Designing a helical minibinder against a Balneola PhoU domain protein

The target is a PhoU domain-containing protein from Balneola sp., possibly a single domain of a longer chain. The site is a broad, mostly helical surface where hydrophobic patches lie among polar and charged side chains. Everything said here about binding comes from computed structures and outcomes, not from measurements.

Target sequence: MENRLTNKTMLQESKLNKLIASLNKLNHHILVMHNVIDTYVDVLMDLDPNSLEFVTDSYHKESLKYGELQKEIISLISSVETTEKENTIRSIVEYCESLGCFKIASDLEQLRVETKENANLMDQKHSKMINLLLFASSCNADTLKDIYSLADNNYKAYDASGQIDMNGIGIGLNHQV

Starting binder sequence: MLEELLEEYKEIAEEVKDYLKELVAAISGSSSSLSEEERKEAVEGIAAYIEKQQELQKMIFGP

This is the structural model for those sequences.
Amino acid sequence: MENRLTNKTMLQESKLNKLIASLNKLNHHILVMHNVIDTYVDVLMDLDPNSLEFVTDSYHKESLKYGELQKEIISLISSVETTEKENTIRSIVEYCESLGCFKIASDLEQLRVETKENANLMDQKHSKMINLLLFASSCNADTLKDIYSLADNNYKAYDASGQIDMNGIGIGLNHQV
Amino acid sequence: MLEELLEEYKEIAEEVKDYLKELVAAISGSSSSLSEEERKEAVEGIAAYIEKQQELQKMIFGP
């Protein structure tokens, strides 16, 4: 009885140590994604076509690597036998705590929190990238329209809506931050 | 189920690369002739890809 439980715990400990190692890799790669997304945003503001092609290739490559790391971790999570039908890192932490495996549970929970926080920040950076892509796409067409409107409509910025400042539009186009 | 999700993610990733290249060409004034609607569809495709990536994250971390 004791040996059977000990052997099962040792087998799952190997899987859990692999999970911790893979989650560390994912966390590191999320930081790579932070940098790649930030660089994409910076290059979008500069509109340099050669730099845009380079960052596009980098983003695609690193996003595929991120997906492969997610696959590896999801497979490891599924391989851990718990009472849950479908596992998450959090459910595995709770299961480890219920067995008194507090060191592994603590290491997993600390890494889960850190990695989730970095993933949430990546989601925020992705939202900024999407908004900038939409703006930059619209800006090519709307920039020509705005140039014609500025040349023709210096006073029309105060029209019936009365809410658009022509200096604000010009300043906005010069703010590449 | 997981393998199907990951295969879909990889297929969308190749589409996203094409969407981004087309958008970059349009934005930089290169040889792209994307209409305004086609540019919007490309941005929406990139957003859908990121949403799929976030789905996989929820499988790892939970809600």
């Amino acid at each position: 009885m004791e040996n059977r439980l000990t052997n099962k715990t040792m087998l799952q400990e190997s899987k859990l140590n692999k999970l911790i190692a893979s989650l560390n890799k994912l966390n590191h790669h999320i930081l790579v994604m932070h940098n790649v997304i930030d660089t994409y945003v910076d290059v979008l503001m500069d509109l340099d076509p050669n730099s845009l092609e380079f960052v596009t290739d980098s983003y695609h490559k690193e996003s595929l690597k991120y997906g492969e790391l997610q696959k590896e971790i999801i497979s490891l999570i599924s391989s851990v036998e718990t009472t849950e039908k479908e596992n998450t890192i959090r459910s595995i932490v709770e299961y480890c705590e219920s067995l008194g495996c507090f060191k592994i549970a603590s290491d997993l929970e600390q890494l889960r929190v850190e990695t989730k926080e970095n993933a949430n920040l990546m989601d925020q950076k992705h939202s900024k990238m999407i908004n900038l892509l939409l703006f930059a796409s619209s800006c090519n067409a709307d920039t020509l329209k705005d140039i014609y409107s500025l040349a023709d409509n210096n006073y029309k910025a105060y029209d019936a809506s009365g809410q658009i400042d022509m200096n604000g539009i010009g300043i906005g186009l010069n703010h590449q931050v | 189920m997981l393998e199907e999700l990951l295969e879909e993610y990889k297929e969308i990733a190749e589409e996203v690369k094409d969407y981004l290249k087309e958008l970059v060409a349009a934005i930089s004034g290169s040889s792209s002739s994307l209409s305004e609607e086609e540019r919007k569809e490309a941005v929406e495709g990139i957003a859908a890809y990121i949403e799929k990536q976030q789905e996989l994250q929820k499988m790892i971390f939970g809600p």

The binder has 63 residues and lays two helices across the site. Its first helix runs from the target's Lys71 and Glu68, past His60 and Asp57, to Leu52 and Pro49. The second returns over the target's Ser137, Ile130 and Tyr66 and ends near Ile89, Arg112 and Lys116. Each variant is built on the running best, initially this starting design, and compared with it. All swaps are in the binder.

The first variant combines Val24→Leu with Phe61→Tyr and is expected to be a weaker binder. Val24 touches the target's Leu52, and leucine extends that contact to Tyr40 and Leu44, while the binder's Ser28 loses the target's Pro49. Tyr61 keeps phenylalanine's contacts with the target's Thr115 and Lys116 but exchanges Leu23 and Arg112 for Ile89. Either larger side chain might disturb the fit, and neither is kept.

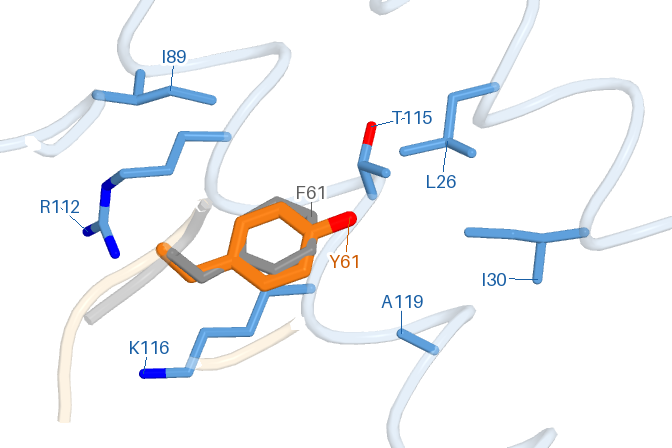
Phe61→Tyr near the target's Ile89, Arg112, Thr115 and Lys116, with the old side chain in gray, the new one in orange and target residues in blue. Dashes in these pictures mark polar contacts in a single prediction; the description keeps to bonds found in a majority of the models.

Leu23→Tyr with Gln57→Glu gives a predicted loss. The binder's Leu23 only grazes the target's Ser137, whereas tyrosine rests against Ser137 and Leu133 and hydrogen-bonds to the Leu133 backbone. Gln57 hydrogen-bonds to the target's Tyr66 and Asp123. Glutamate keeps the first bond but puts a negative charge beside Asp123. Repulsion is a plausible cause, although the tyrosine may contribute, and the starting design stays.

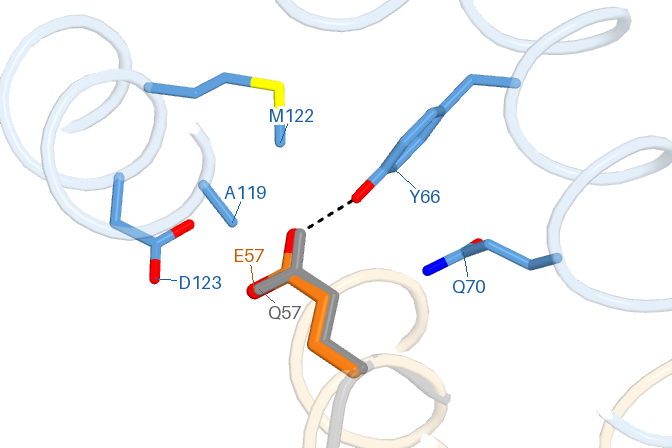
Gln57→Glu beside the target's Tyr66, Gln70 and Asp123.

Pairing Glu14→Ser with Leu20→Met is computed to be about neutral. Serine gives up glutamate's hydrogen bond to the target's His60. Methionine, hydrophobic like leucine, still meets the target's Tyr40, Thr56 and Tyr59, but not Leu133. The binder's Tyr49 and Gln53 gain hydrogen bonds to the target's Ser63, which may compensate. The running best is unchanged.

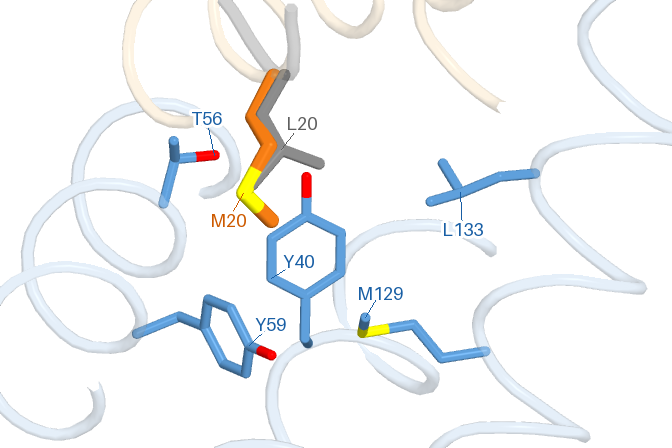
Leu20→Met among the target's Tyr40, Thr56, Tyr59 and Leu133.

Val43→Ile and Leu56→Gln together leave expected affinity about where it was. Val43 touches the target's Leu133 and Leu134, and isoleucine touches only Leu134. Gln56 retains leucine's contacts with the target's Gln70 and Ile74 and adds hydrogen bonds to Gln70 and Lys71. Such bonds often yield little, because polar groups must give up water to form them. The pair is set aside.

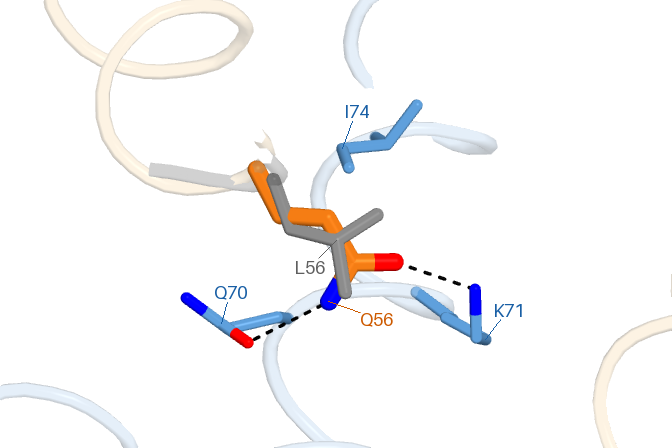
Leu56→Gln next to the target's Gln70, Lys71 and Ile74.

Gly62→Leu, in the binder's terminal loop, is computed to be unfavorable. Glycine lightly brushes the target's Thr88 and Lys116. Leucine makes no steady contact, and the binder adopts a different pose. Glycine allows backbone angles and close approaches that other residues cannot easily manage, and this loop may need that freedom. Gly62 stays.

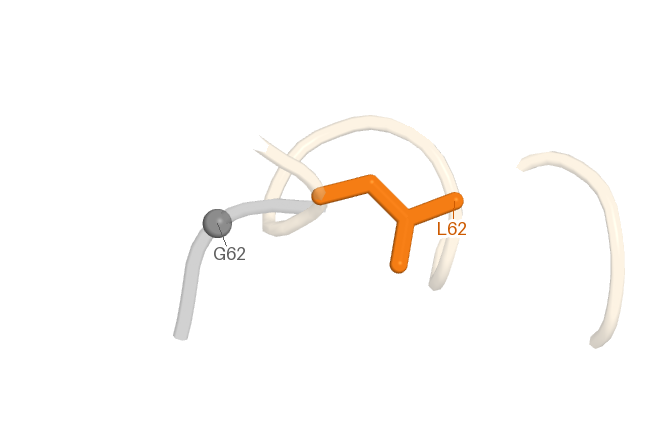
Gly62→Leu, with the old binder laid onto the new pose and no target residue near enough to draw.

Lys17→Tyr with Phe61→Leu is expected to enhance affinity. Lys17 rests against the target's His60 alone, while tyrosine spreads over Thr56, Asp57 and His60 and hydrogen-bonds to Asp57. Its ring and hydroxyl suit a surface that offers both packing and a polar partner. Leu61 loses phenylalanine's contact with the target's Leu23 but keeps Arg112, Thr115 and Lys116, and its backbone now bonds to that of Arg90. A smaller side chain may let the helix end settle closer. The credit cannot be divided, and both swaps enter the running best.

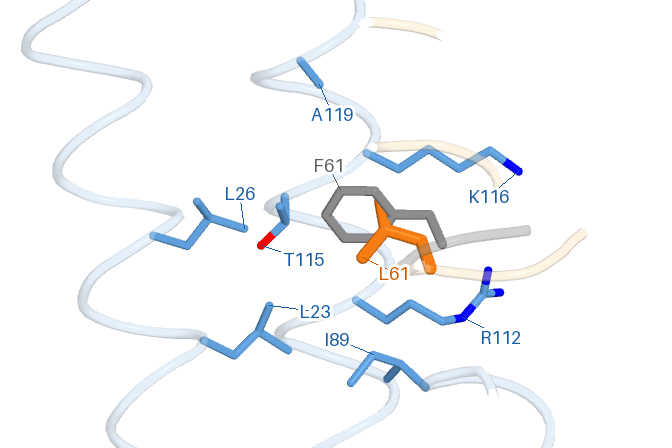
Phe61→Leu among the target's Leu23, Ile89, Arg112, Thr115 and Lys116.

Met1→Ser with Arg39→Ile brings a predicted gain. Met1 hardly reaches the target's Glu86, and serine has no steady contact. Arg39 lies against the target's Ser137 and Ser138 and hydrogen-bonds to the Ser137 backbone, whereas isoleucine simply touches Ser137. The contacts do not explain the gain, though a compact side chain may cost less to immobilize than a long, charged one. Both swaps are carried forward.

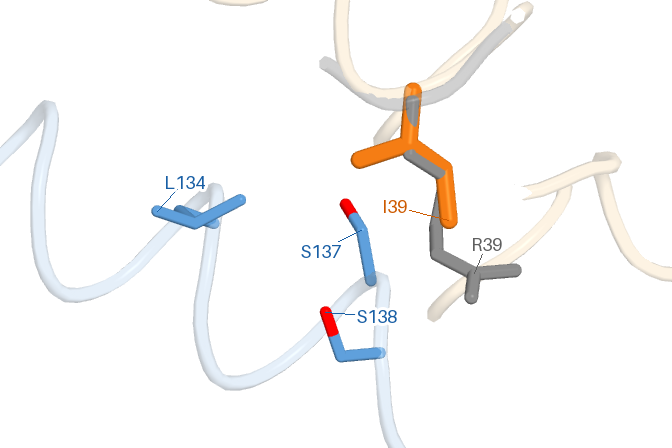
Arg39→Ile near the target's Leu134, Ser137 and Ser138.

The variant carrying Gln54→Ile and Ile60→His is expected to reduce affinity. Ile54 still touches the target's Asp123 but cannot make glutamine's hydrogen bond to it. The binder's new His60 keeps the backbone bond to the target's Ile89 but loses isoleucine's packing against Gln70 and Ile74. One swap puts a nonpolar group against a charge and the other brings a polar ring to a largely hydrophobic patch, so either could be responsible. Both are dropped.

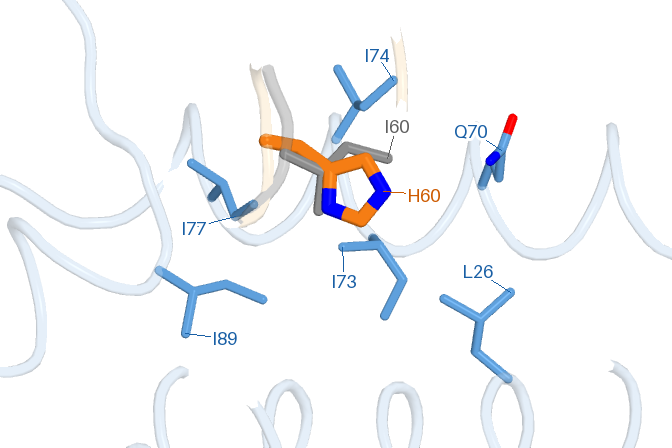
Ile60→His among the target's Gln70, Ile73, Ile74, Ile77 and Ile89.

For Ile50→Ala, little change in binding is predicted. Isoleucine touches the target's His126 and Ile130, and alanine reaches only His126. The binder's Ile46 and Ala47 pick up contact with Ile130, so neighbors seem able to cover for the missing bulk. Ile50 is retained.

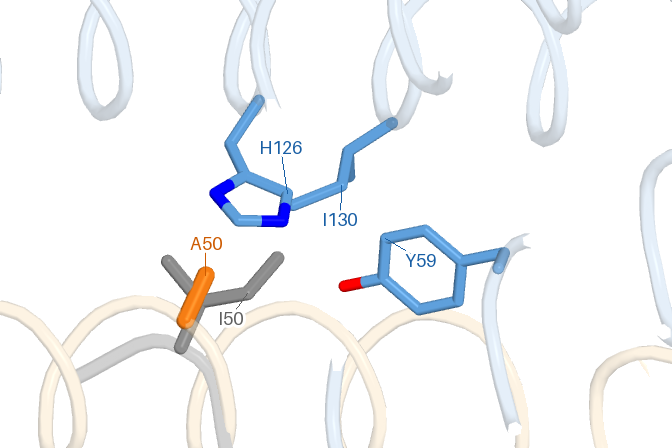
Ile50→Ala beside the target's Tyr59, His126 and Ile130.

Leu61→Lys is expected to make a weaker binder. Of leucine's contacts with the target's Arg112, Thr115 and Lys116, lysine keeps only Lys116. Backbone hydrogen bonds also vanish along the binder's tail, from position 60 to the target's Ile89, from 61 to Arg90, and from 62 and 63 to Arg112. A positive charge is probably unwelcome among these basic residues, whose long carbon stems can instead cradle an uncharged side chain. Leu61 remains.

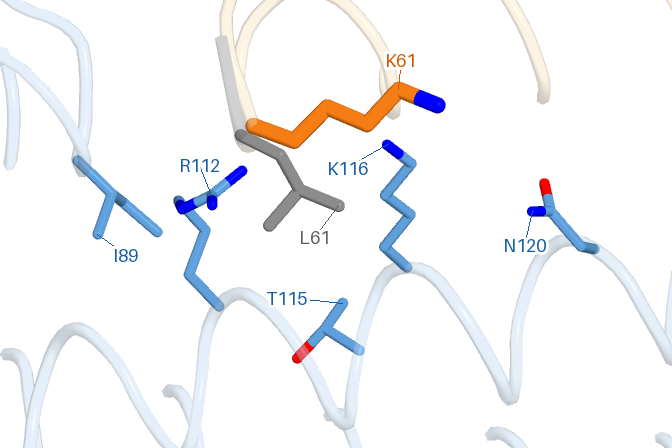
Leu61→Lys near the target's Arg112, Thr115 and Lys116.

Gln57→Val is computed to be neither favorable nor unfavorable. In the running best, Gln57 hydrogen-bonds to the target's Tyr66 and Gln70. Valine trades these bonds for a nonpolar contact with Ala119, and the binder's Gln54 loses its bond to the target's Asp123. These bonds appear replaceable, but the swap is not adopted.

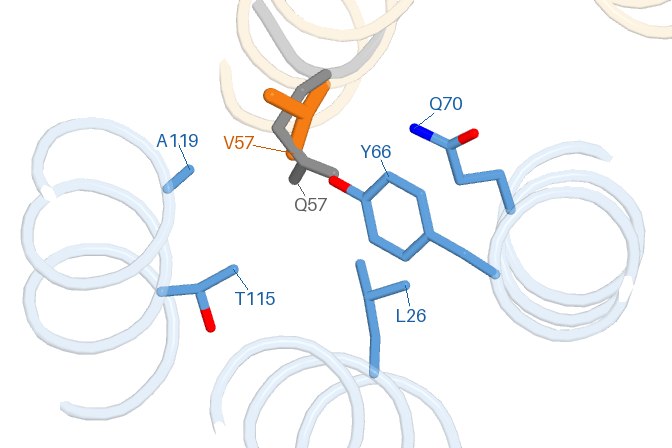
Gln57→Val among the target's Tyr66, Gln70 and Ala119.

Combining Ala13→Pro with Ile50→Ala produces no clear predicted gain or loss. Ala13 skims the target's His60 and Leu64, and proline sits more firmly against Leu64. Ala50 again keeps the target's His126 and leaves Ile130 to its neighbors. Since that swap was about neutral alone, proline seems to add little, despite its usual tendency to strain helices. Neither is kept.

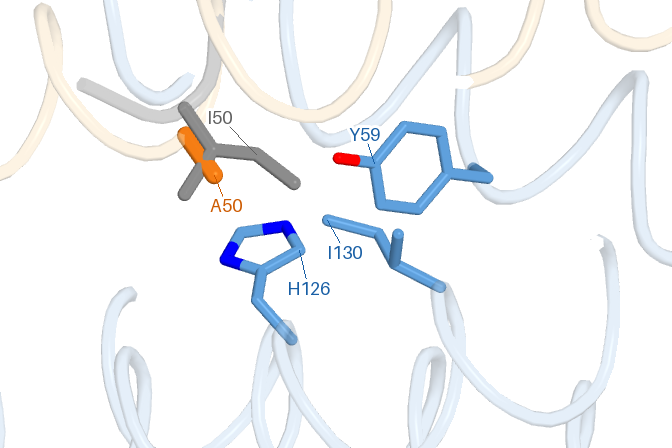
Ile50→Ala, here paired with Ala13→Pro, near the target's Tyr59, His126 and Ile130.

With Leu6→Tyr, expected affinity is essentially level. Leucine touches the target's Lys71 and Ile74, and the larger ring adds Gly67. Meanwhile the binder's Glu14 loses its hydrogen bond to the target's His60. There seems to be room for an aromatic group here without a net reward, and Leu6 stays.

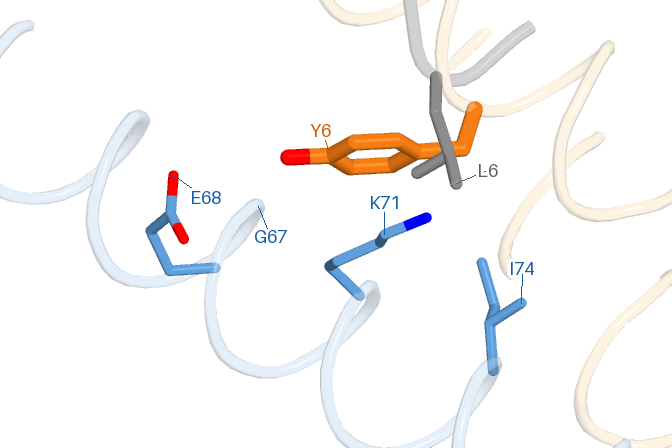
Leu6→Tyr beside the target's Gly67, Lys71 and Ile74.

Tyr49→Phe is computed to be favorable. Tyrosine makes only glancing contact with the target's Tyr59 and Ser63, whereas phenylalanine settles against Ser63. The binder's Tyr9 also gains contact with Ser63, Ile46 with the target's Ile130, and Gln53 a backbone hydrogen bond with Gln70, though the bonds from Gln57 to Gln70 and from Gly62 to Arg112 go. Only a hydroxyl has been removed, which suggests it hindered close packing or was costly to bury. This variant becomes the running best.

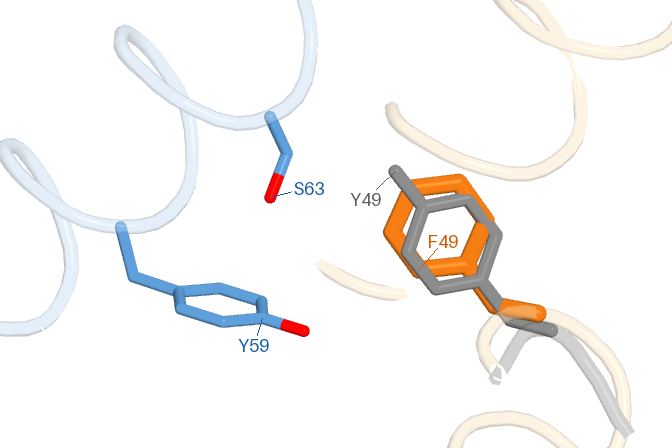
Tyr49→Phe next to the target's Tyr59 and Ser63.

Glu14→Asp with Pro63→Lys is expected to bind about as well as the running best. The shorter aspartate preserves the hydrogen bond to the target's His60, without glutamate's additional packing. At position 63, the backbone bond moves from the target's Arg112 to Lys116. Similar interactions replace the old ones, and the pair is not taken up.

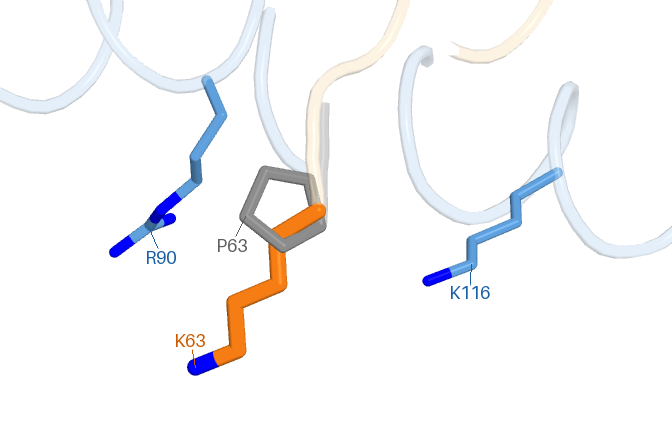
Pro63→Lys near the target's Arg90 and Lys116.

Gln57→Pro together with Leu61→Tyr is computed to be roughly neutral. Proline leaves the target's Tyr66 and touches Ala119, much as valine did. Tyr61 keeps leucine's contacts with the target's Arg112, Thr115 and Lys116 and its backbone bond to Arg112, but loses the bond to Arg90. The binder's Ile60 slips off the target's Gln70 and Ile74, while Gln53 gains hydrogen bonds to Tyr59 and Ser63. Tyrosine can thus be accommodated at 61 in this setting, but the running best stands.

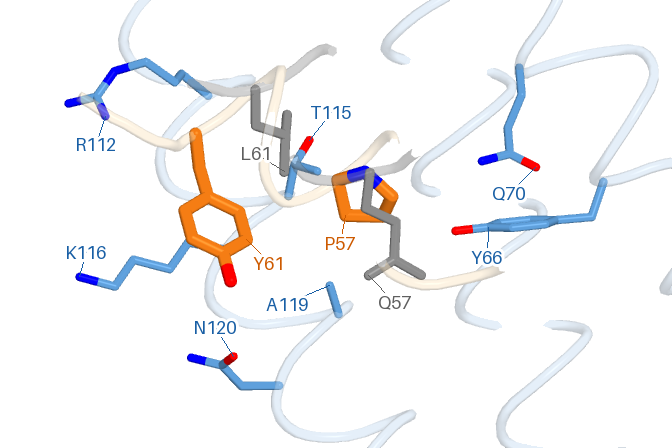
Leu61→Tyr and Gln57→Pro near the target's Tyr66, Arg112, Thr115, Lys116 and Ala119.

The best design overall carries Met1→Ser, Lys17→Tyr, Arg39→Ile, Tyr49→Phe and Phe61→Leu. It is expected to be a much stronger binder than the starting design, and its interface is predicted with confidence.

Final binder sequence: SLEELLEEYKEIAEEVYDYLKELVAAISGSSSSLSEEEIKEAVEGIAAFIEKQQELQKMILGP

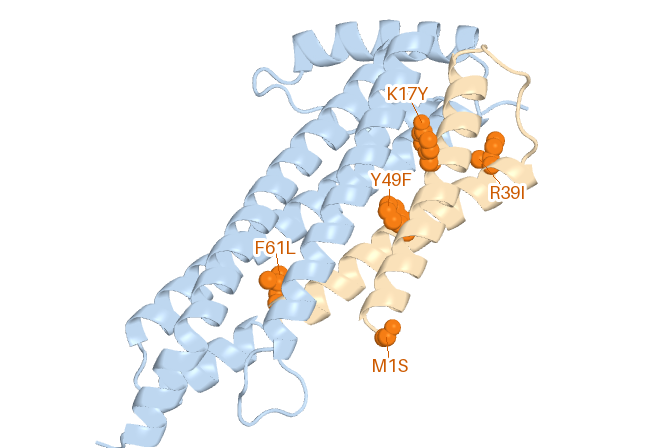
The final complex, with the target in pale blue, the binder in pale orange and the side chains that differ from the start as orange spheres.

Against this target, the predictions favor close nonpolar packing supported by well-placed polar groups. Phenylalanine at binder position 49, against the target's Ser63, is the one gain traced to a single swap. Tyrosine at 17, over the target's Thr56, Asp57 and His60, and isoleucine at 39, against Ser137, each belong to a favorable pair. The binder's Glu3 and Lys10 form salt bridges with the target's Lys71 and Glu68, and its Val24, Ile27, Val43 and Ile46 supply hydrophobic contact, though none of these was tested alone.

At the binder's tail, the predictions favor isoleucine at 60 for the target's Ile73, Ile74 and Ile77, an uncharged residue such as leucine at 61, and glycine at 62, with backbone bonds to the target's Ile89, Arg90 and Arg112. Binder positions 6, 14, 50 and 57 tolerate some variation. The predictions argue most clearly against lysine at 61 and leucine at 62. With less certainty, because the swaps came in pairs, they also discourage histidine at 60, and a negative charge at 57 or a nonpolar group at 54 beside the target's Asp123.